# Nanobody substitutions at the HigA interface

The target is killer suppression protein HigA from Pseudomonas.

Target sequence: MSLDISYSDKKLRNICEKESVAKRHFPLAVVRTLHRRIDDICAADDLFDLPVTLDFLSRIPPGSFSIALSEGYSALFCAVDQKMPTDVHGNVNWQMVRRIKLVEISRDA

Starting nanobody, numbered sequentially along the chain: QVQLQESGGGLVQAGGSLRLSCAVSGITVSSANMYWYRQAPGKQRELVAIILTDGNTYYADSAKGRFTISRDNTKNTVYLQMDNLKPEDTAVYYCNANRLARNYWGQGTQVTVSS

Predicted structure:
């Protein structure tokens, strides 16, 4: 069972799929980190297989997390499973999430 | 040059309604994730509502069921419809756009809800 990744728009998809496109928008180090993270996600069985720290706390949209990319950039993902897995307290059960969508690339203010 | 300008704030009695507008220039509103934030005096700025580029919307718990974010691509404008307003909703409301790691902020519009 593996993670499935989608994109909120075609521009983000192209950035994640094509280094030549991504380099037009972001520093090379950020691009290389982004593409490595996408590869990690595609190879992972669940979010906790990823070799990086995920930031799950207090995020809007609900069911979102971010991954640091470098140089103050971050990638924001949302869980988009058809039926959201939740724990006994009603919080997202992140280990059970299988579908995520990249919705934003952001930078520290 | 990207600019966001909020309008529609004002004084309203509890239980009333307001619609905030965020006029956007310099980018197409549908090409950015659009946010409404608010900040009451002495408090941290808090996120209220989101409309993503794919059209999906999300709300903070304090806004669910009462507020609706929408956009009009022909007017390049984002709206926040606020119904059943409470004194706790009193704040300066800010429009925010994020596009490809660039953030743009409006100047804010004051909403005051009297009891």
């Amino acid at each position: 069972m593996s993670l499935d990744i989608s994109y909120s728009d075609k521009k983000l998809r192209n950035i994640c799929e094509k280094e030549s496109v991504a380099k037009r928008h972001f520093p090379l180090a950020v691009v290389r980190t982004l593409h490595r993270r996408i590869d990690d996600i595609c190879a992972a069985d669940d979010l906790f297989d990823l070799p990086v720290t995920l930031d799950f706390l207090s995020r809007i949209p609900p069911g979102s997390f971010s991954i640091a990319l470098s140089e103050g950039y971050s990638a924001l993902f949302c869980a988009v499973d058809q039926k959201m897995p939740t724990d006994v307290h009603g919080n997202v059960n992140w280990q059970m999430v299988r579908r995520i969508k990249l919705v934003e690339i952001s930078r520290d203010a | 040059q990207v600019q966001l300008q909020e309008s529609g704030g004002g004084l309203v009695q509890a239980g009333g309604s307001l619609r905030l507008s965020c006029a956007v220039s310099g980018i197409t509103v549908s090409s950015a994730n659009m946010y409404w934030y608010r900040q009451a005096p002495g408090k941290q700025r808090e996120l209220v509502a989101i409309i993503l580029t794919d059209g999906n919307t999300y709300y903070a718990d304090s806004a669910k069921g009462r507020f609706t974010i929408s956009r009009d691509n022909t007017k390049n404008t984002v709206y926040l419809q606020m119904d059943n307003l409470k004194p706790e909703d009193t704040a300066v409301y800010y429009c925010n756009a994020n596009r490809l790691a660039r953030n743009y902020w409006g100047q804010g519009t004051q909403v005051t809800v009297s009891s």

All structures and binding effects described here come from computation, not experiment.

## Contacts from CDR3 and CDR2

The first variant, N98F, replaces binder Asn98, a CDR3 residue that rests against target Glu104. Predicted affinity is much lower than for the starting design, and no reliable bound arrangement emerges. A bulky, nonpolar ring is probably a poor neighbor for the glutamate's charged group.

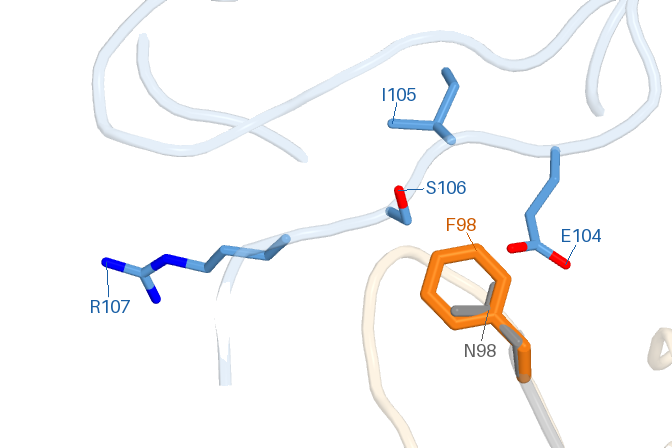
N98F overlaid on the earlier pose, with the old side chain in gray, the new one in orange, and target Glu104, Ile105, Ser106 and Arg107 in blue. In every panel, a dashed line is a polar contact in that particular model; a bond that most other predictions lack is treated as absent in the text.

Y58R changes the CDR2 tyrosine that lies against target Pro61 and Pro62. The substitution is computed to be strongly unfavorable, leaving the nanobody's placement uncertain. Aromatic rings pack well on prolines, and a flexible, charged arginine likely cannot supply the same surface.

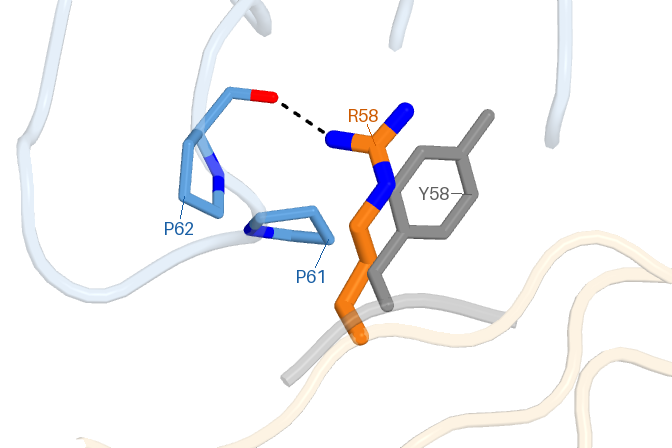
Y58R beside target Pro61 and Pro62.

S31D/L52I alters Ser31 in CDR1, which has no lasting contact with HigA, and Leu52 in CDR2, which touches target Val103. This variant is predicted to bind more tightly and becomes the best design so far. Ile52 still meets Val103, Asp31 gains no steady partner, and binder Leu100 now also reaches target Lys11. This comparison alone cannot assign the gain to either substitution.

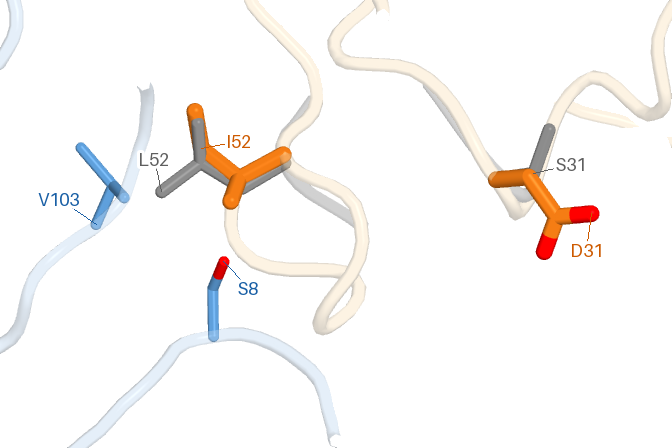
S31D/L52I with target Ser8 and Val103.

A101G removes the methyl group of binder Ala101. This CDR3 residue nestles against target Tyr73, Ile105 and Ser106 and makes a backbone-to-backbone hydrogen bond with Ile105. The predicted effect is strongly negative. Gly101 keeps the hydrogen bond but loses the packing, and a new contact between binder Leu100 and target Ile15 does not compensate. The methyl probably fills a small hollow, and glycine may also loosen the loop.

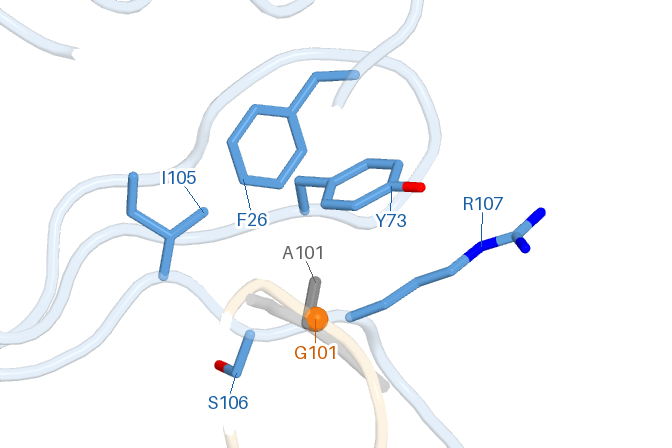
A101G among target Phe26, Tyr73, Ile105 and Ser106.

D54R reverses the charge of Asp54 in CDR2, which touches target Ser8 and forms a salt bridge with target Lys101. The variant is predicted to bind far more weakly, with no dependable pose. Exchanging an attractive charge pair for two neighboring positive charges is the likely cause.

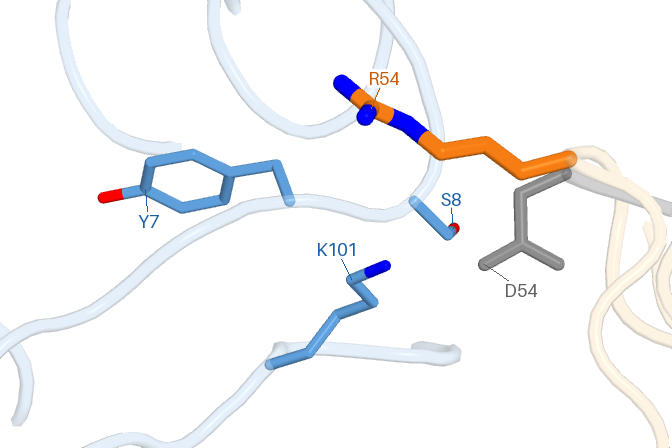
D54R near target Tyr7, Ser8 and Lys101.

## Nonpolar patches and the loops around them

I50G/L100Y changes two aliphatic binder residues. Ile50 in CDR2 covers target Ile60 and Pro61, while Leu100 in CDR3 sits against target Lys11, His25 and Phe26. Predicted affinity falls sharply, and the complex cannot be modelled with confidence. Glycine may leave a gap at one patch and tyrosine may crowd the other, but their effects cannot be separated.

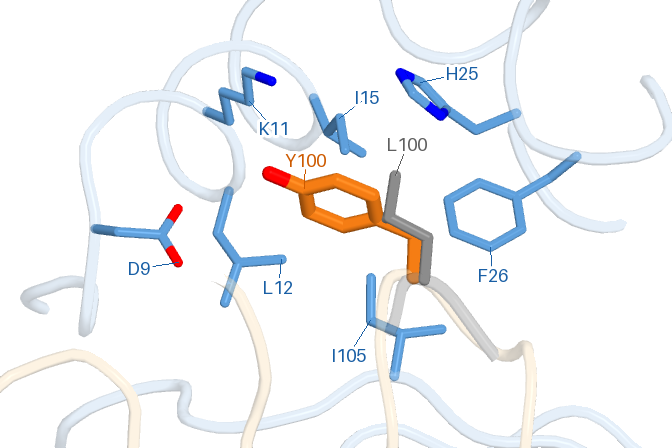
L100Y, from the double variant, among target Lys11, Ile15, His25 and Phe26.

R102E reverses the charge of binder Arg102, a CDR3 residue with no persistent target contact. The substitution is computed to be favorable and is carried forward with S31D/L52I. Glu102 has no steady partner either, although binder Leu100 adds a contact with target Ile15. The loop may settle slightly differently, or less positive charge may suit a site that includes target Lys11 and Arg107.

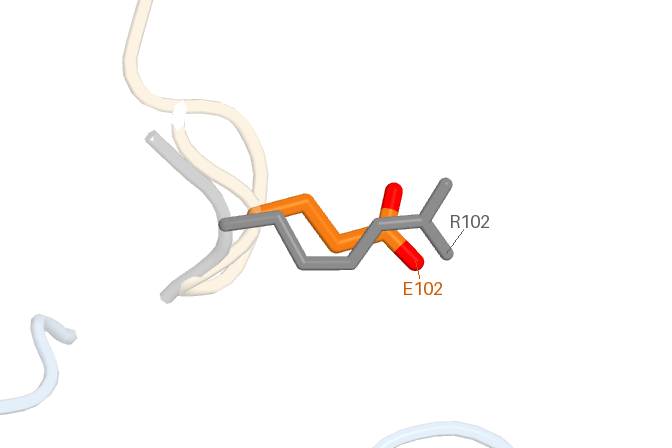
R102E, with no target residue close enough to be drawn.

In T53G/A101T, one substitution replaces Thr53 in CDR2, which hydrogen bonds to target Ser8 and Asp9. The other replaces binder Ala101, next to target Tyr73, Ile105 and Ser106. The predicted effect is negative and large, and no convincing pose is found. Glycine has no hydroxyl for hydrogen bonding, and threonine may be too bulky for the alanine's niche, so either could be responsible.

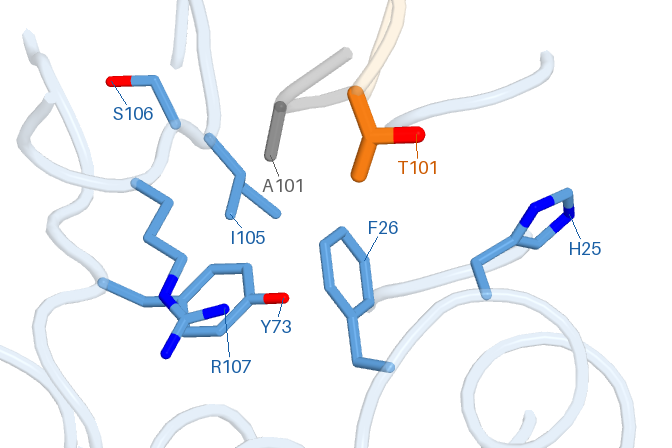
A101T, from the double variant, near target Tyr73, Ile105 and Ser106.

## The strand around target Glu104

N33D/Y35F alters two CDR1 residues that both hydrogen bond to target Glu104. Binder Asn33 also bonds to the backbone of target Val103. Predicted affinity is far below that of the best design so far, and the binding geometry is unresolved. Both substitutions remove a hydrogen bond donor, and aspartate would also be expected to repel the glutamate.

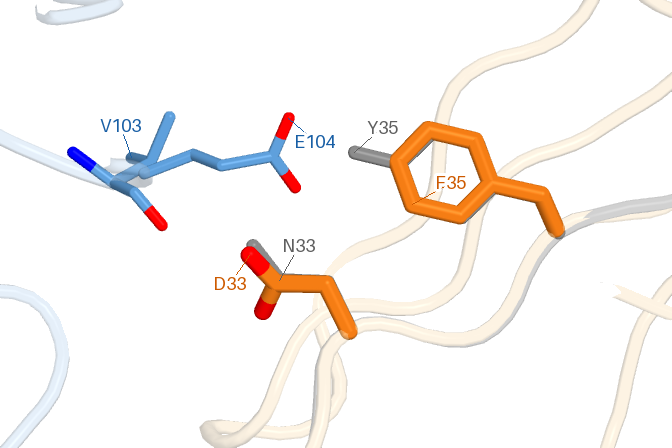
N33D/Y35F overlaid on the earlier pose, beside target Val103 and Glu104.

N33K changes the same asparagine alone, placing a positive residue where the amide bridges target Val103 and Glu104. It is computed to be highly unfavorable and yields no trustworthy pose. Although lysine complements glutamate in charge, this position probably needs the short reach and dual hydrogen bonding of asparagine.

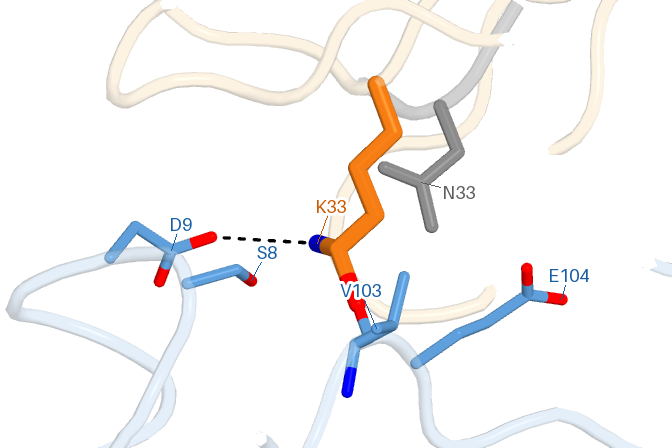
N33K near target Ser8, Asp9, Val103 and Glu104.

N98R returns to binder Asn98, which in the best design so far touches target Glu104 and hydrogen bonds both to it and to the backbone of target Ile105. The variant is predicted to bind much more weakly. Arg98 does form a salt bridge with Glu104 and a hydrogen bond to target Ser106. However, binder Ala101 loses its packing against target Tyr73 and Ile105, along with its backbone hydrogen bond. The long side chain seems to pry CDR3 off the strand, so, as with phenylalanine, size is a likely problem.

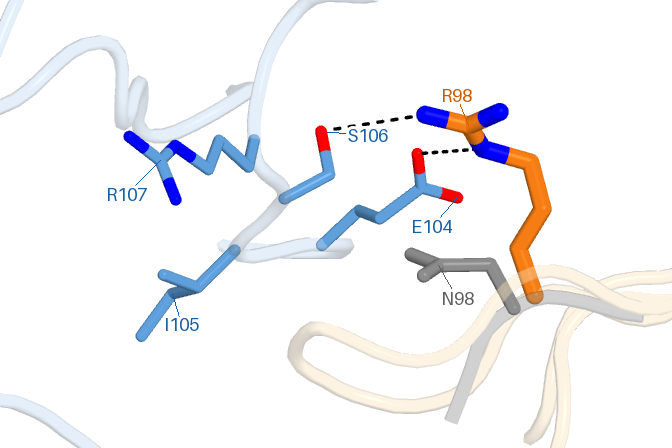
N98R along target Glu104, Ile105, Ser106 and Arg107.

## The CDR3 tip and the CDR2 face

L100M/A101V changes adjacent binder residues. Leu100 contacts target Lys11, Ile15, His25 and Phe26, and Ala101 fits against target Tyr73, Ile105 and Ser106. Predicted affinity drops steeply, with no well-defined complex. Both replacements are nonpolar, which suggests that shape matters here. Valine may overfill the alanine's space, though methionine could also contribute.

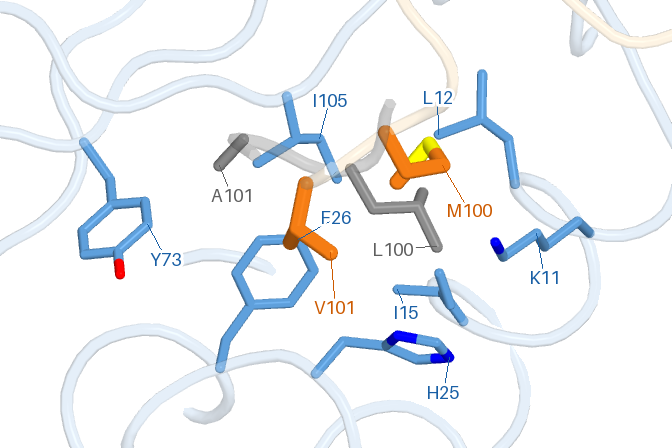
L100M/A101V with target Lys11, Ile15, His25, Phe26, Tyr73 and Ile105.

Y58W enlarges the binder's ring over target Pro61 and Pro62. Predicted affinity is essentially unchanged, and Tyr58 is retained. Trp58 covers the same two prolines. Together with the arginine result, this suggests that an aromatic face matters more than the particular ring.

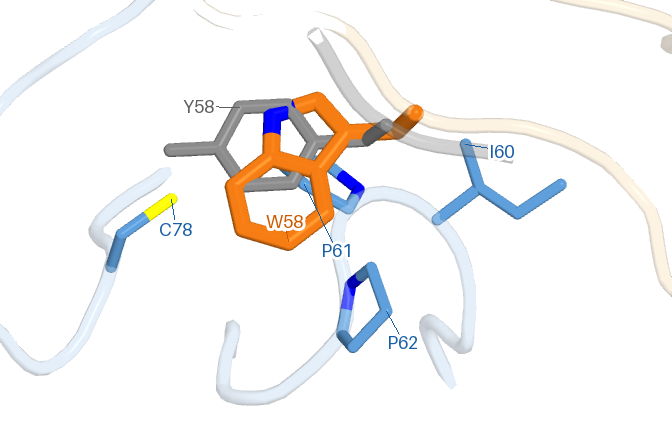
Y58W beside target Ile60, Pro61, Pro62 and Cys78.

I50H/T53I replaces binder Ile50, which lies on target Ile60 and Pro61, and binder Thr53, the hydrogen bond partner of target Ser8 and Asp9. The predicted effect is negative. His50 touches only Pro61, Ile53 leans on Asp9 without either hydrogen bond, and binder Tyr58 loses target Pro62. Each position appears to receive the less suitable chemistry, polar against a nonpolar patch and nonpolar against a polar one, though their individual costs are unknown.

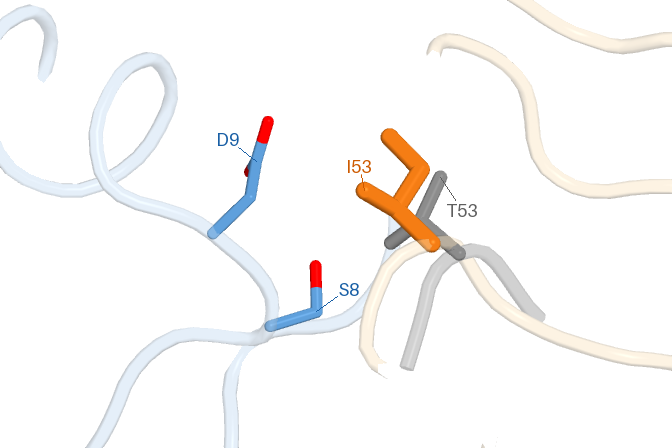
T53I, from the double variant, next to target Ser8 and Asp9.

N103E adds a negative charge at binder Asn103, a CDR3 residue that makes no regular contact with HigA. Predicted affinity is higher, and the substitution joins the best design so far. Glu103 also stays out of steady contact, so direct interactions do not explain the gain. As with R102E, a longer-range electrostatic effect is possible.

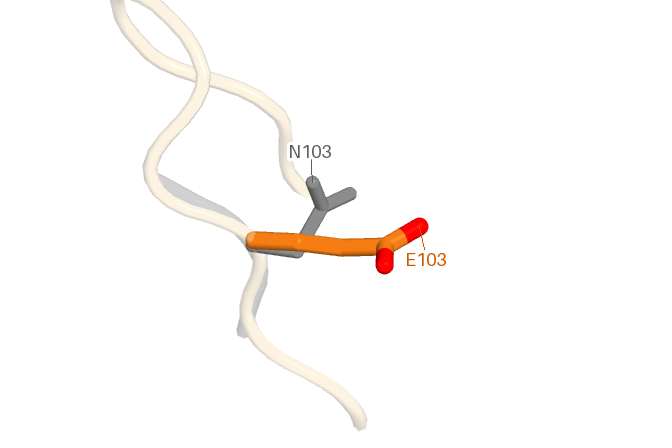
N103E, with no target residue within drawing range.

I52L restores the original leucine where binder Ile52 meets target Val103. The substitution is computed to be about neutral, so Ile52 stays. Leucine makes the same contact, and either side chain seems adequate. This hints that S31D supplied the earlier gain of S31D/L52I, although the surrounding sequence has since changed.

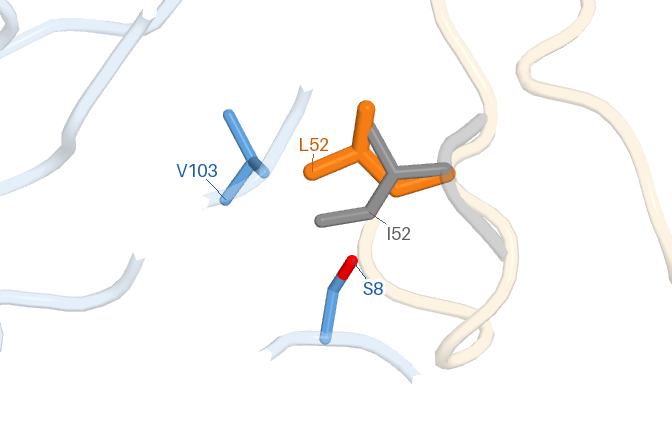
I52L with target Ser8 and Val103.

## Binder residues along the target strand

Y35G/I52R replaces binder Tyr35, which hydrogen bonds to target Glu104, and binder Ile52, which rests on target Val103. The pair is computed to be very unfavorable, and no credible docking results. Glycine removes both ring and hydroxyl, while arginine brings charge to a nonpolar contact near target Lys101. Either change could account for the loss.

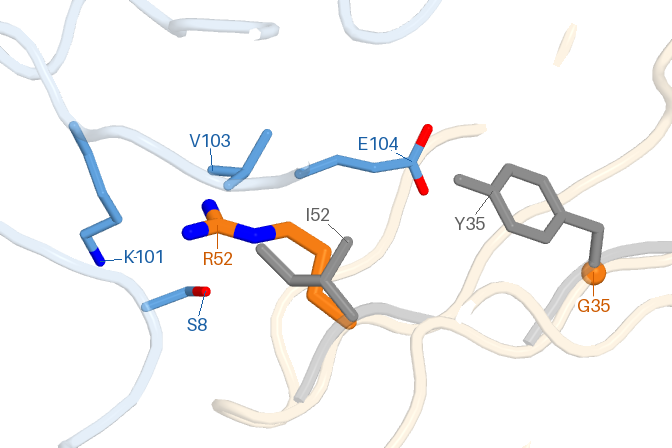
Y35G/I52R overlaid on the earlier pose, with target Ser8, Lys101, Val103 and Glu104.

Y35F/L100H removes the hydroxyl that binder Tyr35 offers to target Glu104, and replaces binder Leu100 amid target Lys11, Ile15, His25 and Phe26. The variant is predicted to bind more weakly, and it adopts a different pose. Phe35 lies against target Val103 and Glu104 without the hydrogen bond. His100 touches target Asp9 and Lys11, with a backbone hydrogen bond to Asp9, but no longer reaches the leucine's other partners. Losing a polar and a nonpolar anchor together may let the nanobody shift.

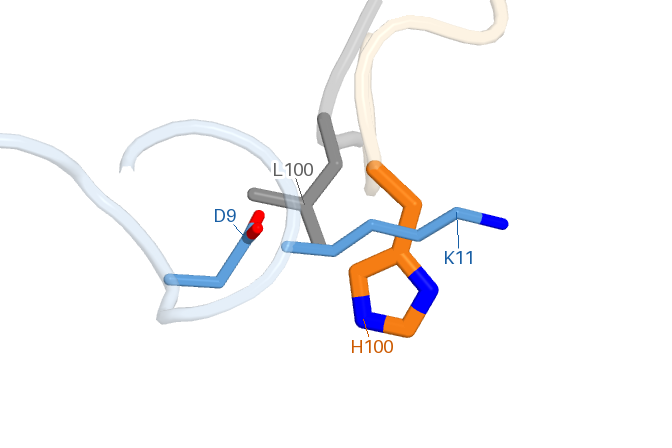
L100H near target Asp9 and Lys11, with the earlier binder overlaid on the new pose.

A101P puts proline in place of binder Ala101, which packs against target Tyr73, Ile105 and Ser106 and pairs with the Ile105 backbone. The predicted effect is severely negative, and the pose becomes indeterminate. Proline lacks a backbone NH and restricts the loop's shape, so it likely disrupts both the pairing and the close fit.

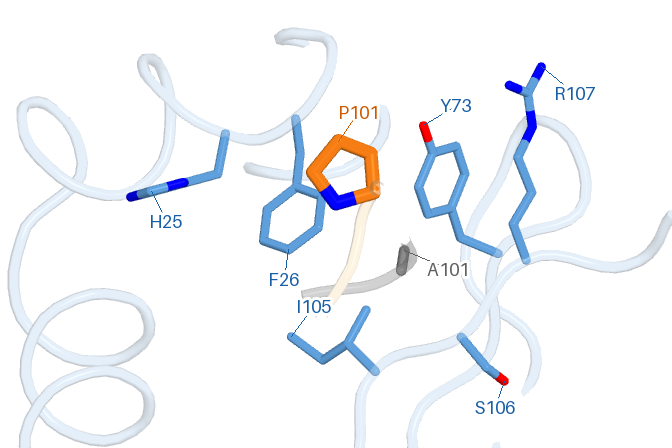
A101P overlaid on the earlier pose, near target Tyr73, Ile105 and Ser106.

## What HigA wants from a binder

The best design overall carries S31D/L52I/R102E/N103E. It is predicted to bind far more tightly than the starting nanobody, with moderate confidence in the modelled interface.

Final sequence: QVQLQESGGGLVQAGGSLRLSCAVSGITVSDANMYWYRQAPGKQRELVAIIITDGNTYYADSAKGRFTISRDNTKNTVYLQMDNLKPEDTAVYYCNANRLAEEYWGQGTQVTVSS

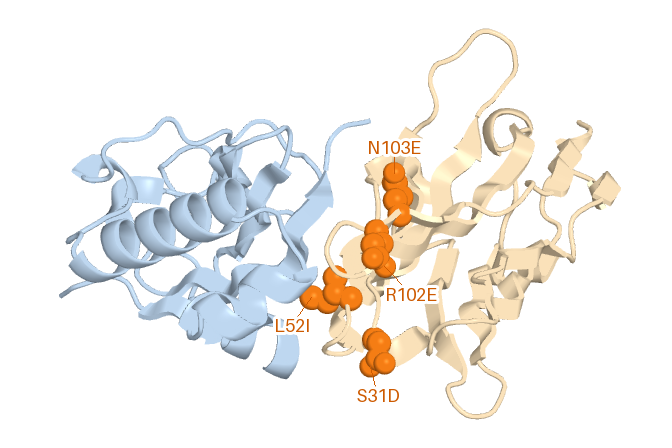
The final complex, with the target in pale blue, the binder in pale orange and side chains that differ from the start as orange spheres.

Along the target strand from Val103 to Ser106, the predictions favor precise fit. Binder Asn33, Tyr35 and Asn98 supply neutral hydrogen bonding groups around target Glu104, and binder Ala101 combines a small side chain with backbone pairing to target Ile105. Long positive residues at positions 33 and 98, a phenylalanine at 98, and glycine or proline at 101 are all disfavored.

Around this strand, the predictions favor aliphatic binder residues: Leu100 against target Lys11, Ile15, His25 and Phe26, Ile50 with framework Leu47 against target Ile60, and isoleucine or leucine at 52 against target Val103. Position 58 suits tyrosine or tryptophan over the target's prolines, but not arginine. Binder Thr53 provides a hydroxyl for target Ser8 and Asp9, and binder Asp54 a negative charge for target Lys101. The evidence for Tyr35, Ile50, Thr53 and Leu100 comes only from paired substitutions, and Leu47 is untested.

Every predicted gain includes a new acidic residue outside the direct contacts, at binder position 31, 102 or 103. The predictions therefore favor preserving the contact chemistry and adding negative charge at these peripheral positions, while avoiding added bulk or positive charge within the interface's close-fitting sites.